The target is an archaeal HTH domain-containing protein.

Target sequence: MPLSNTTTRDDFSGRYTTEFPLSDFIEAIESLGLASTQDIAEEVGCSYDLAYRRLKELREKGEIEGRKIGNTYHWIPTSE

Starting minibinder: SIDRLIAIINRNLARLEIFINDPERFGRVFHWVARNGDRLKRAHDAGELSPAQRAVYRRQVRLFRKYEKVFEAHRAAAAQ

Predicted starting complex, target first:
Amino acid sequence: MPLSNTTTRDDFSGRYTTEFPLSDFIEAIESLGLASTQDIAEEVGCSYDLAYRRLKELREKGEIEGRKIGNTYHWIPTSE
Amino acid sequence: SIDRLIAIINRNLARLEIFINDPERFGRVFHWVARNGDRLKRAHDAGELSPAQRAVYRRQVRLFRKYEKVFEAHRAAAAQ
Repeated sequence: MPLSNTTTRDDFSGRYTTEFPLSDFIEAIESLGLASTQDIAEEVGCSYDLAYRRLKELREKGEIEGRKIGNTYHWIPTSE
Repeated sequence: SIDRLIAIINRNLARLEIFINDPERFGRVFHWVARNGDRLKRAHDAGELSPAQRAVYRRQVRLFRKYEKVFEAHRAAAAQ
């Protein structure tokens, strides 16, 4: 879809992709540091449920880990 | 909230400059800005932005258009 054909200089154009690869979530965690699922979903611009599924997959692969701070679960890159 | 969305977009517009020579990271963050920008556009079109928020919105759209040209240049280079 040629998004630039429907956009003027006075608003944001539409999305270029609706894909949410795992690399988005790694990048979001690196950008935010210690971050909740909600923070990451807002950063990437996706639903909470989609973000949670991706983050669980990254944890299962050992690329990130979870840490509970107070009552809120947070994500952080696996430290070496 | 509208102010939180504005802040997310501001932070990630700044990261586009940091990643300007890294097409993969630039592309990821560009899509995040586009998605969150579209949400802010919906609030703008619904008349929900204050005058101060509309001024920020206009500045963000202008900066987004600058980085959109970079995004397209990265895509053209990848396609040869």

All structures and binding changes described here are computed predictions, not observations.

Do R25N and R42D together reduce the binder's affinity for the target?

Prediction: Yes, predicted affinity falls sharply. Binder Arg25, on the second helix, forms a salt bridge with target Glu27 that neutral asparagine cannot keep. Binder Arg42 has no stable contact, but aspartate there adds negative charge against an acidic target. The variant has no reliable modelled placement, so this explanation is an inference.

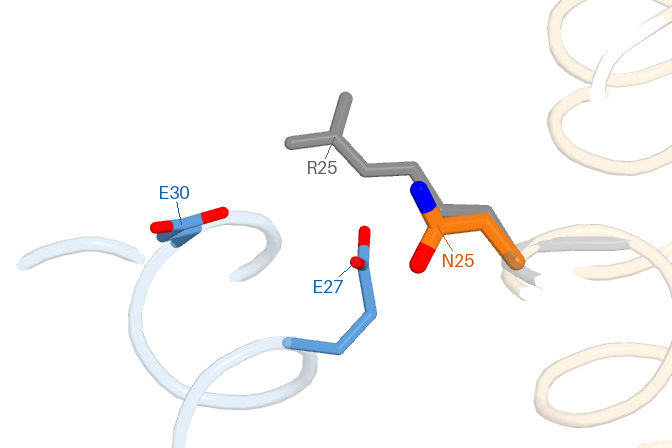
R25N near target Glu27 and Glu30, overlaid on the earlier pose, with the old side chain gray, the new one orange and target residues blue. Here and below, any dashes link polar atoms that lie close in one sampled model; some don't hold up in repeat predictions, and the text doesn't count them.

Does the F19W, G37E, Q60Y variant bind more tightly or more loosely than the running best, still the starting design?

Prediction: Much more loosely, as modelled. Beforehand, binder Phe19 grazes target Glu27, while binder Gly37 brushes target Phe12 and binder Gln60 rests against it. All three replacements are larger and may crowd the interface, though their contacts are uncertain.

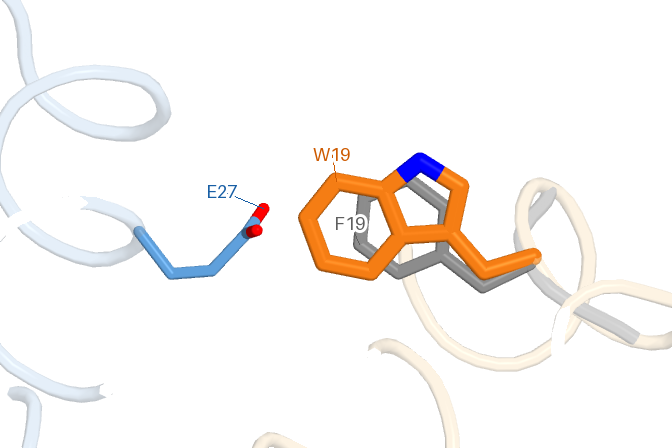
F19W beside target Glu27, overlaid on the earlier pose.

For binding to the target, is the D38N, R75E variant an upgrade or a downgrade?

Prediction: A computed upgrade, and it becomes the running best. Binder Asp38 only skims target Phe12, whereas Asn38 settles against target Tyr16. A neutral amide may sit more comfortably by that ring than a carboxylate. On the binder's third helix, Glu75 gives up Arg75's faint contact with Tyr16. Neither mutation can be credited alone.

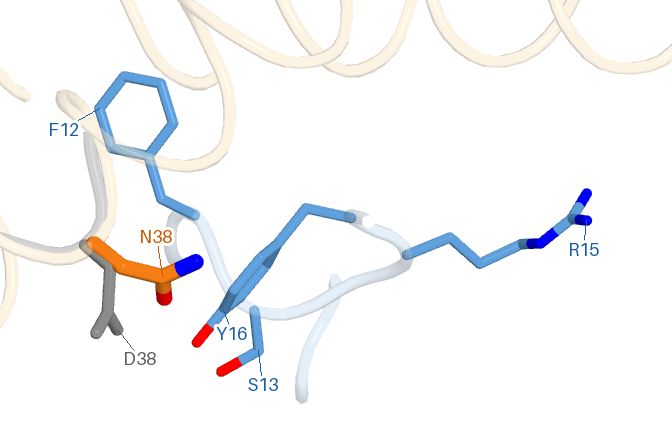
D38N with target Phe12, Ser13, Arg15 and Tyr16.

Do G37R and N38L affect how the binder binds the target?

Prediction: They seem to: modelled binding weakens greatly, and both are dropped. Binder Gly37 and Asn38 face the target loop carrying Phe12 and Tyr16. Arginine may not fit where glycine sits, and leucine removes a polar amide, but no dependable complex emerges to distinguish these possibilities.

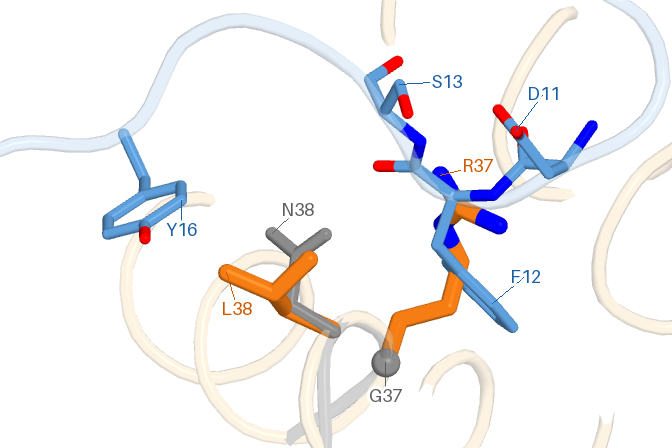
N38L and G37R near target Asp11, Phe12, Ser13 and Tyr16, overlaid on the earlier pose.

Do N12L, H31K and W32R hurt or help binding?

Prediction: They are expected to hurt badly and are not kept. In the running best, binder Asn12 hydrogen-bonds to target Glu43, and binder His31 lies against target Tyr16 and Thr17. Binder Trp32 covers target Asp24, Glu27, Ala28, Glu43 and Val44, hydrogen-bonding to Asp24. The variant's placement is unclear, but added positive charge apparently cannot replace these interactions.

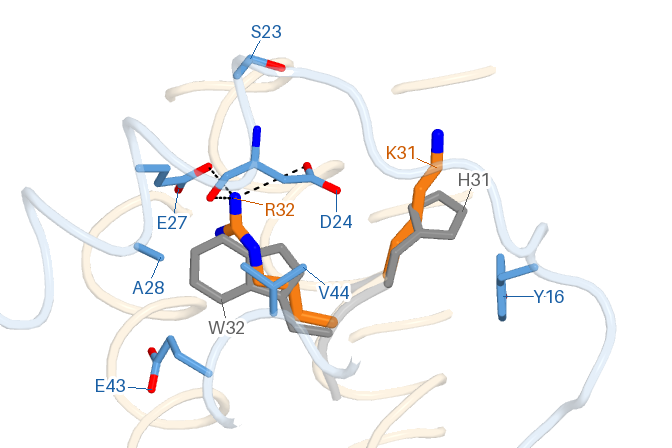
W32R and H31K with target Tyr16, Asp24, Glu27, Ala28, Glu43 and Val44.

Should I worry about what W32F, R39F and A43R do to binding, or welcome it?

Prediction: Welcome it: binding is predicted to improve, and all three join the running best. Binder Phe32 covers the same five target residues as tryptophan without the hydrogen bond, suggesting that the ring matters more. Binder Phe39 stays against target Gly45 but loses arginine's bond to its backbone, and binder position 43 still has no lasting contact. Elsewhere, binder Arg28 and Val29 gain packing against target Glu27, and binder Lys41 against target Ser13. The fit may be closer, though no mutation's share is isolated.

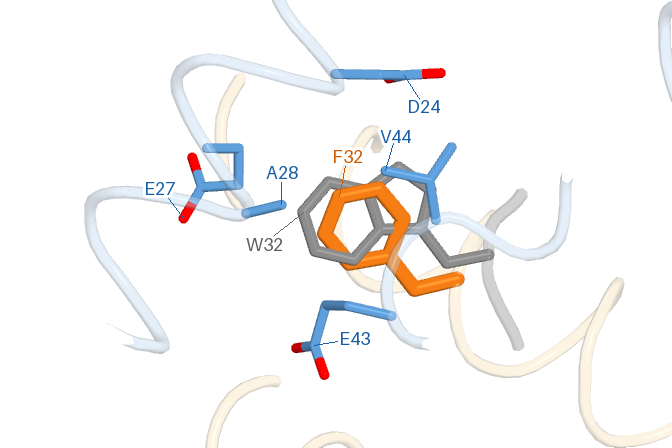
W32F with target Asp24, Glu27, Ala28, Glu43 and Val44.

Do R28H, R65H and F71G reduce the binder's affinity?

Prediction: Yes, computed affinity drops steeply, so the running best stands. Binder His28 still touches target Ser23 and Glu27 but trades the Glu27 salt bridge for a hydrogen bond to Asp24. Binder His65 retains contact with target Arg9 and the Asp11 backbone, losing the Asp11 salt bridge and a bond to the Ser13 backbone. Binder Lys41 also leaves target Ser13, while binder Phe64 reaches target Gly14. Lost charge pairing is a plausible cause, and glycine at binder position 71, out of steady contact, may loosen the third helix.

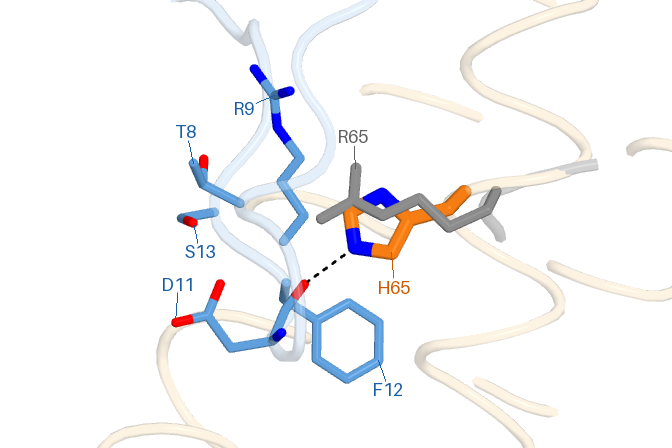
R65H with target Thr8, Arg9, Asp11, Phe12 and Ser13.

Would you tell me whether the R25Y, H31V, E75V variant binds more tightly or more loosely than the running best?

Prediction: Far more loosely in the model, so it is set aside. Of the three original binder residues, only Arg25 now holds the target steadily, pairing with its Glu27 and Glu30. The new contacts are unresolved, but tyrosine lacks the charge for those bridges, and valine is a poor helix former.

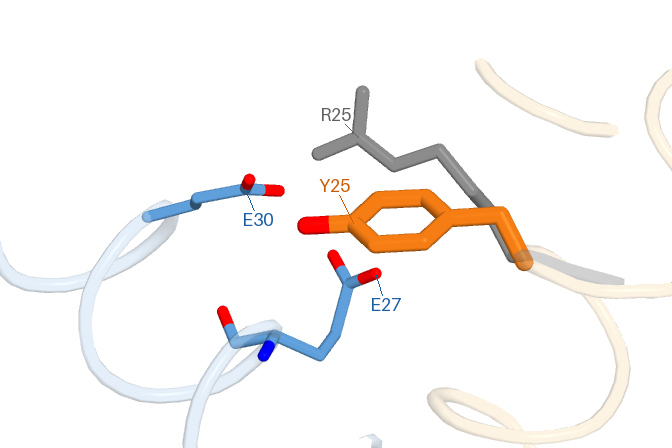
R25Y near target Glu27 and Glu30, overlaid on the earlier pose.

Is the R11Q, R15F, E68S variant an upgrade or a downgrade for binding?

Prediction: A large predicted downgrade, and it is discarded. On the binder's first helix, Arg11 pairs with target Glu43 and Arg15 with target Glu27, and both hydrogen-bond to target Ser31. Binder Glu68 has no regular partner on the target. Removing two salt bridges may explain why the variant finds no convincing placement.

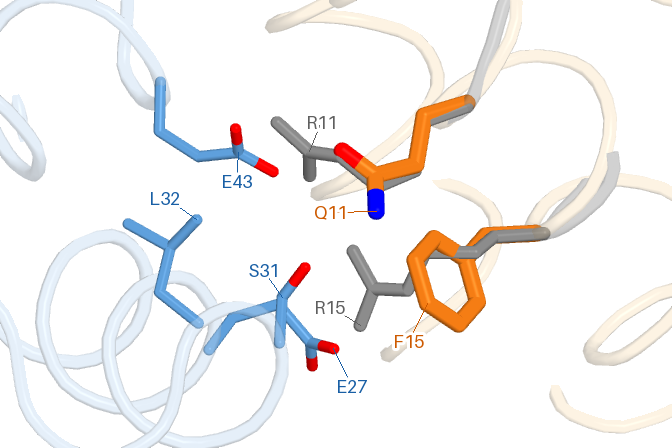
R15F and R11Q near target Glu27, Ser31, Leu32 and Glu43, overlaid on the earlier pose.

Can you tell me whether F32R and V61L affect binding?

Prediction: They appear to: computed binding is much weaker, and neither is kept. Binder Phe32 sits on a patch with nonpolar target Ala28 and Val44, which may suit arginine poorly despite the surrounding acids. Binder Val61 nestles against target Asp10, Asp11 and Phe12, where leucine could be too long. The variant's structure is too uncertain to confirm either idea.

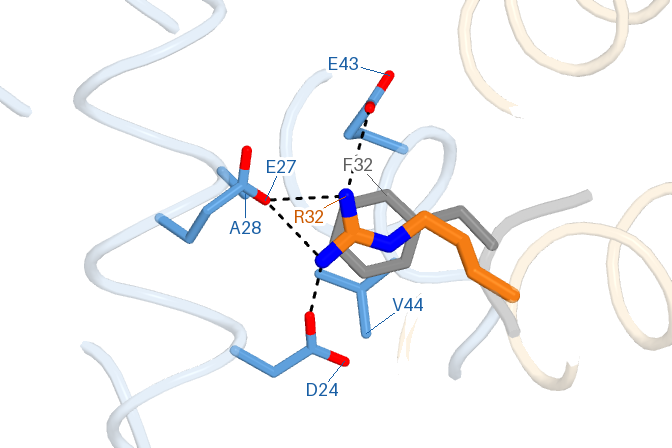
F32R with target Asp24, Glu27, Ala28, Glu43 and Val44.

Does combining R25Q with H31F hurt or help?

Prediction: It hurts predicted binding severely, leaving the running best unchanged. Binder Phe31 gains packing against target Tyr16 and Thr17, but binder Gln25 merely grazes target Glu27, losing both of arginine's salt bridges. Binder Arg15 also lets go of target Ser31, and binder Arg28 loses its bridge to Glu27. The new aromatic contact seems not to repay these polar losses.

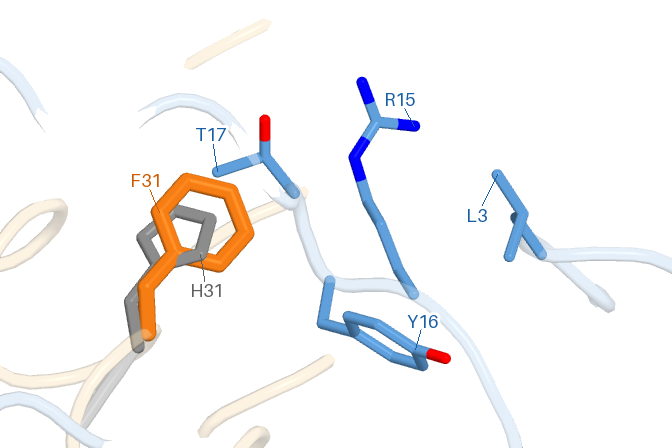
H31F with target Leu3, Arg15, Tyr16 and Thr17.

Should I worry about what Y57H, E68A and E75L do to binding, or welcome it?

Prediction: Worry: binding is predicted to worsen greatly, and the mutations are dropped. Binder Tyr57 leans on target Phe12, a contact the smaller, more polar histidine does not maintain. Binder positions 68 and 75 lack stable contacts before and after. The binder shifts, pulling its Ala34 and Asn38 off target Tyr16 and its Lys41 off target Ser13, so Tyr57 may help seat it along this loop.

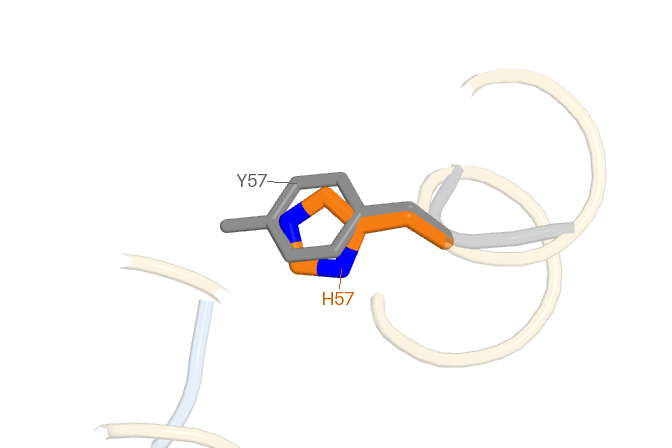
Y57H, with the old binder overlaid on the new pose and no target residue near enough to draw.

Do F64L and F71Y reduce affinity for the target?

Prediction: Yes, expected affinity falls a long way, and both are rejected. Binder Phe64 is another third-helix ring against target Phe12, while binder Phe71 makes no persistent contact. Leucine is hydrophobic but lacks a flat aromatic face, which may matter here, although the variant cannot be positioned with confidence.

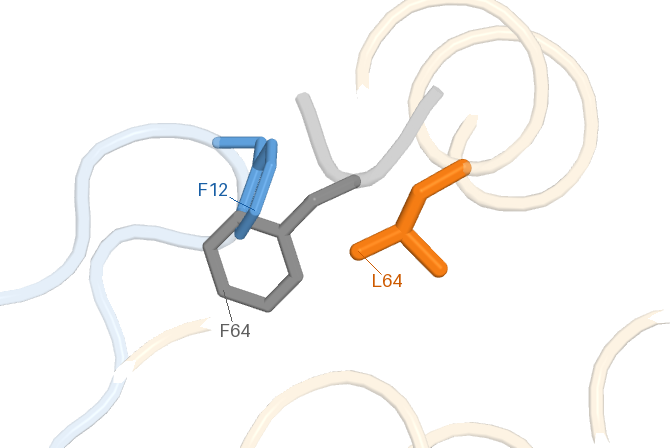
F64L with target Phe12.

Does the I8Y, F30P, G37E variant bind more tightly or more loosely than the running best?

Prediction: Far more loosely, as computed, so it is not adopted. Binder Ile8 rests on target Glu42, binder Gly37 lies just within reach of target Phe12, and binder Phe30 has no steady contact. With no trustworthy new complex, possible causes include tyrosine's bulk, proline breaking the second helix and glutamate crowding Phe12.

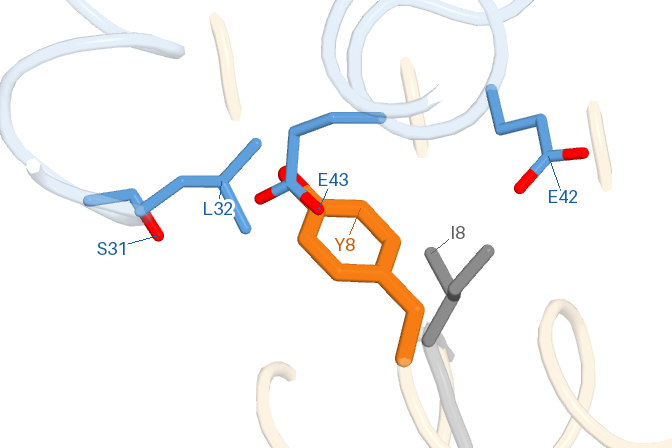
I8Y near target Ser31, Leu32, Glu42 and Glu43, overlaid on the earlier pose.

For binding, is the G37L, E75I variant an upgrade or a downgrade?

Prediction: A steep modelled downgrade, and the running best holds. Binder Glu75 does not engage the target, so suspicion falls on binder Gly37, beside target Phe12. Leucine, like glutamate and arginine there, comes with no settled binding position. That suggests a lack of room whatever the charge, though each appears alongside other mutations.

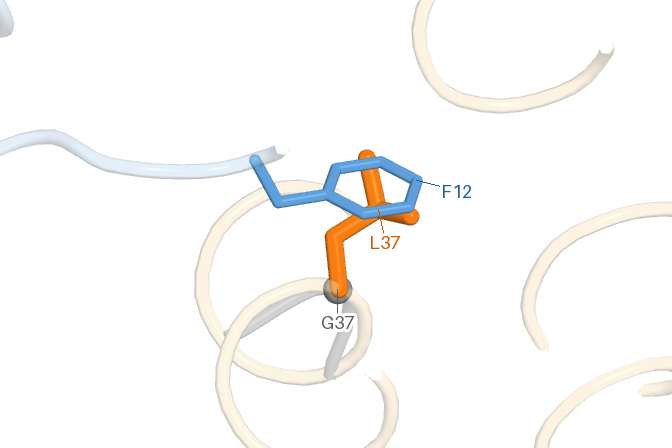
G37L beside target Phe12, overlaid on the earlier pose.

Do R11Q, F30A and R35I affect how the binder binds?

Prediction: They seem to: predicted binding weakens drastically, and none is kept. Binder Arg35 stretches across target Tyr16, Phe20 and Gly45, bridges to Asp24 and hydrogen-bonds to the Val44 backbone. Isoleucine can make neither polar interaction, and binder Gln11 cannot keep the salt bridge to target Glu43. Shrinking binder Phe30 might also disturb the fold. The variant's own contacts remain undetermined.

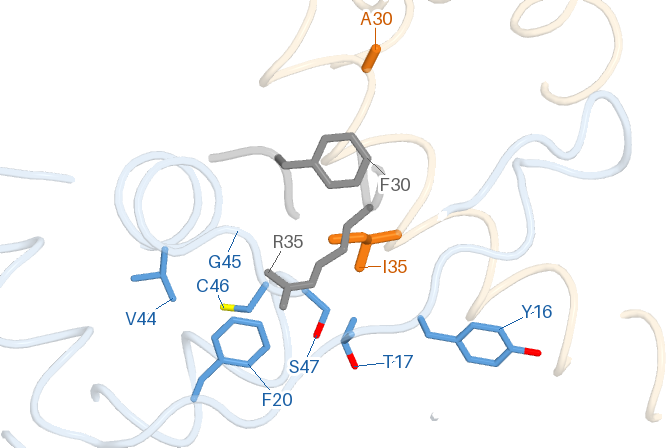
R35I and F30A with target Tyr16, Thr17, Phe20, Val44 and Gly45.

Which design comes out best overall?

Prediction: The one carrying W32F, D38N, R39F, A43R and R75E, which has a confidently modelled interface and is predicted to bind far better than the start.

Final sequence: SIDRLIAIINRNLARLEIFINDPERFGRVFHFVARNGNFLKRRHDAGELSPAQRAVYRRQVRLFRKYEKVFEAHEAAAAQ

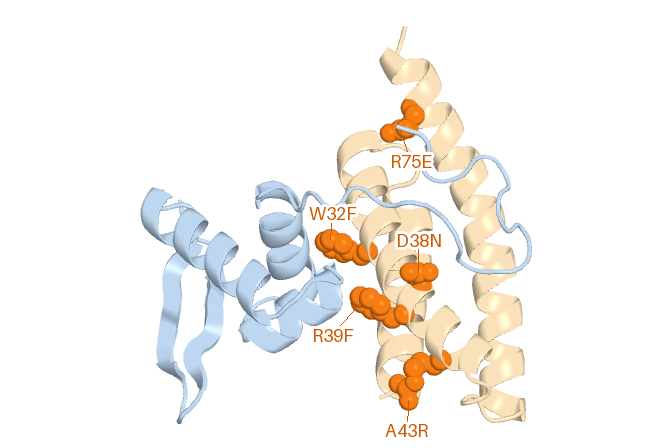
The final complex, with the target pale blue, the binder pale orange and side chains that differ from the start as orange spheres.

What does this target want from a binder?

The predictions favor arginines facing its acidic residues: binder Arg11 at target Glu43, binder Arg15, Arg25 and Arg28 around target Glu27, binder Arg35 at target Asp24, and binder Arg65 at target Asp11. They also favor an aromatic ring at binder position 32, over target Ala28 and Val44, with phenylalanine in the best design. That design surrounds target Phe12 with binder Tyr57, Gln60, Val61 and Phe64, sets neutral Asn38 against target Tyr16, and rests Phe39 on target Gly45.

Because every variant combines mutations, advice on single positions is inferred. The predictions argue against neutralizing those arginines, putting arginine at binder position 32, shrinking the rings around target Phe12, enlarging binder Gly37, or introducing helix-breaking residues.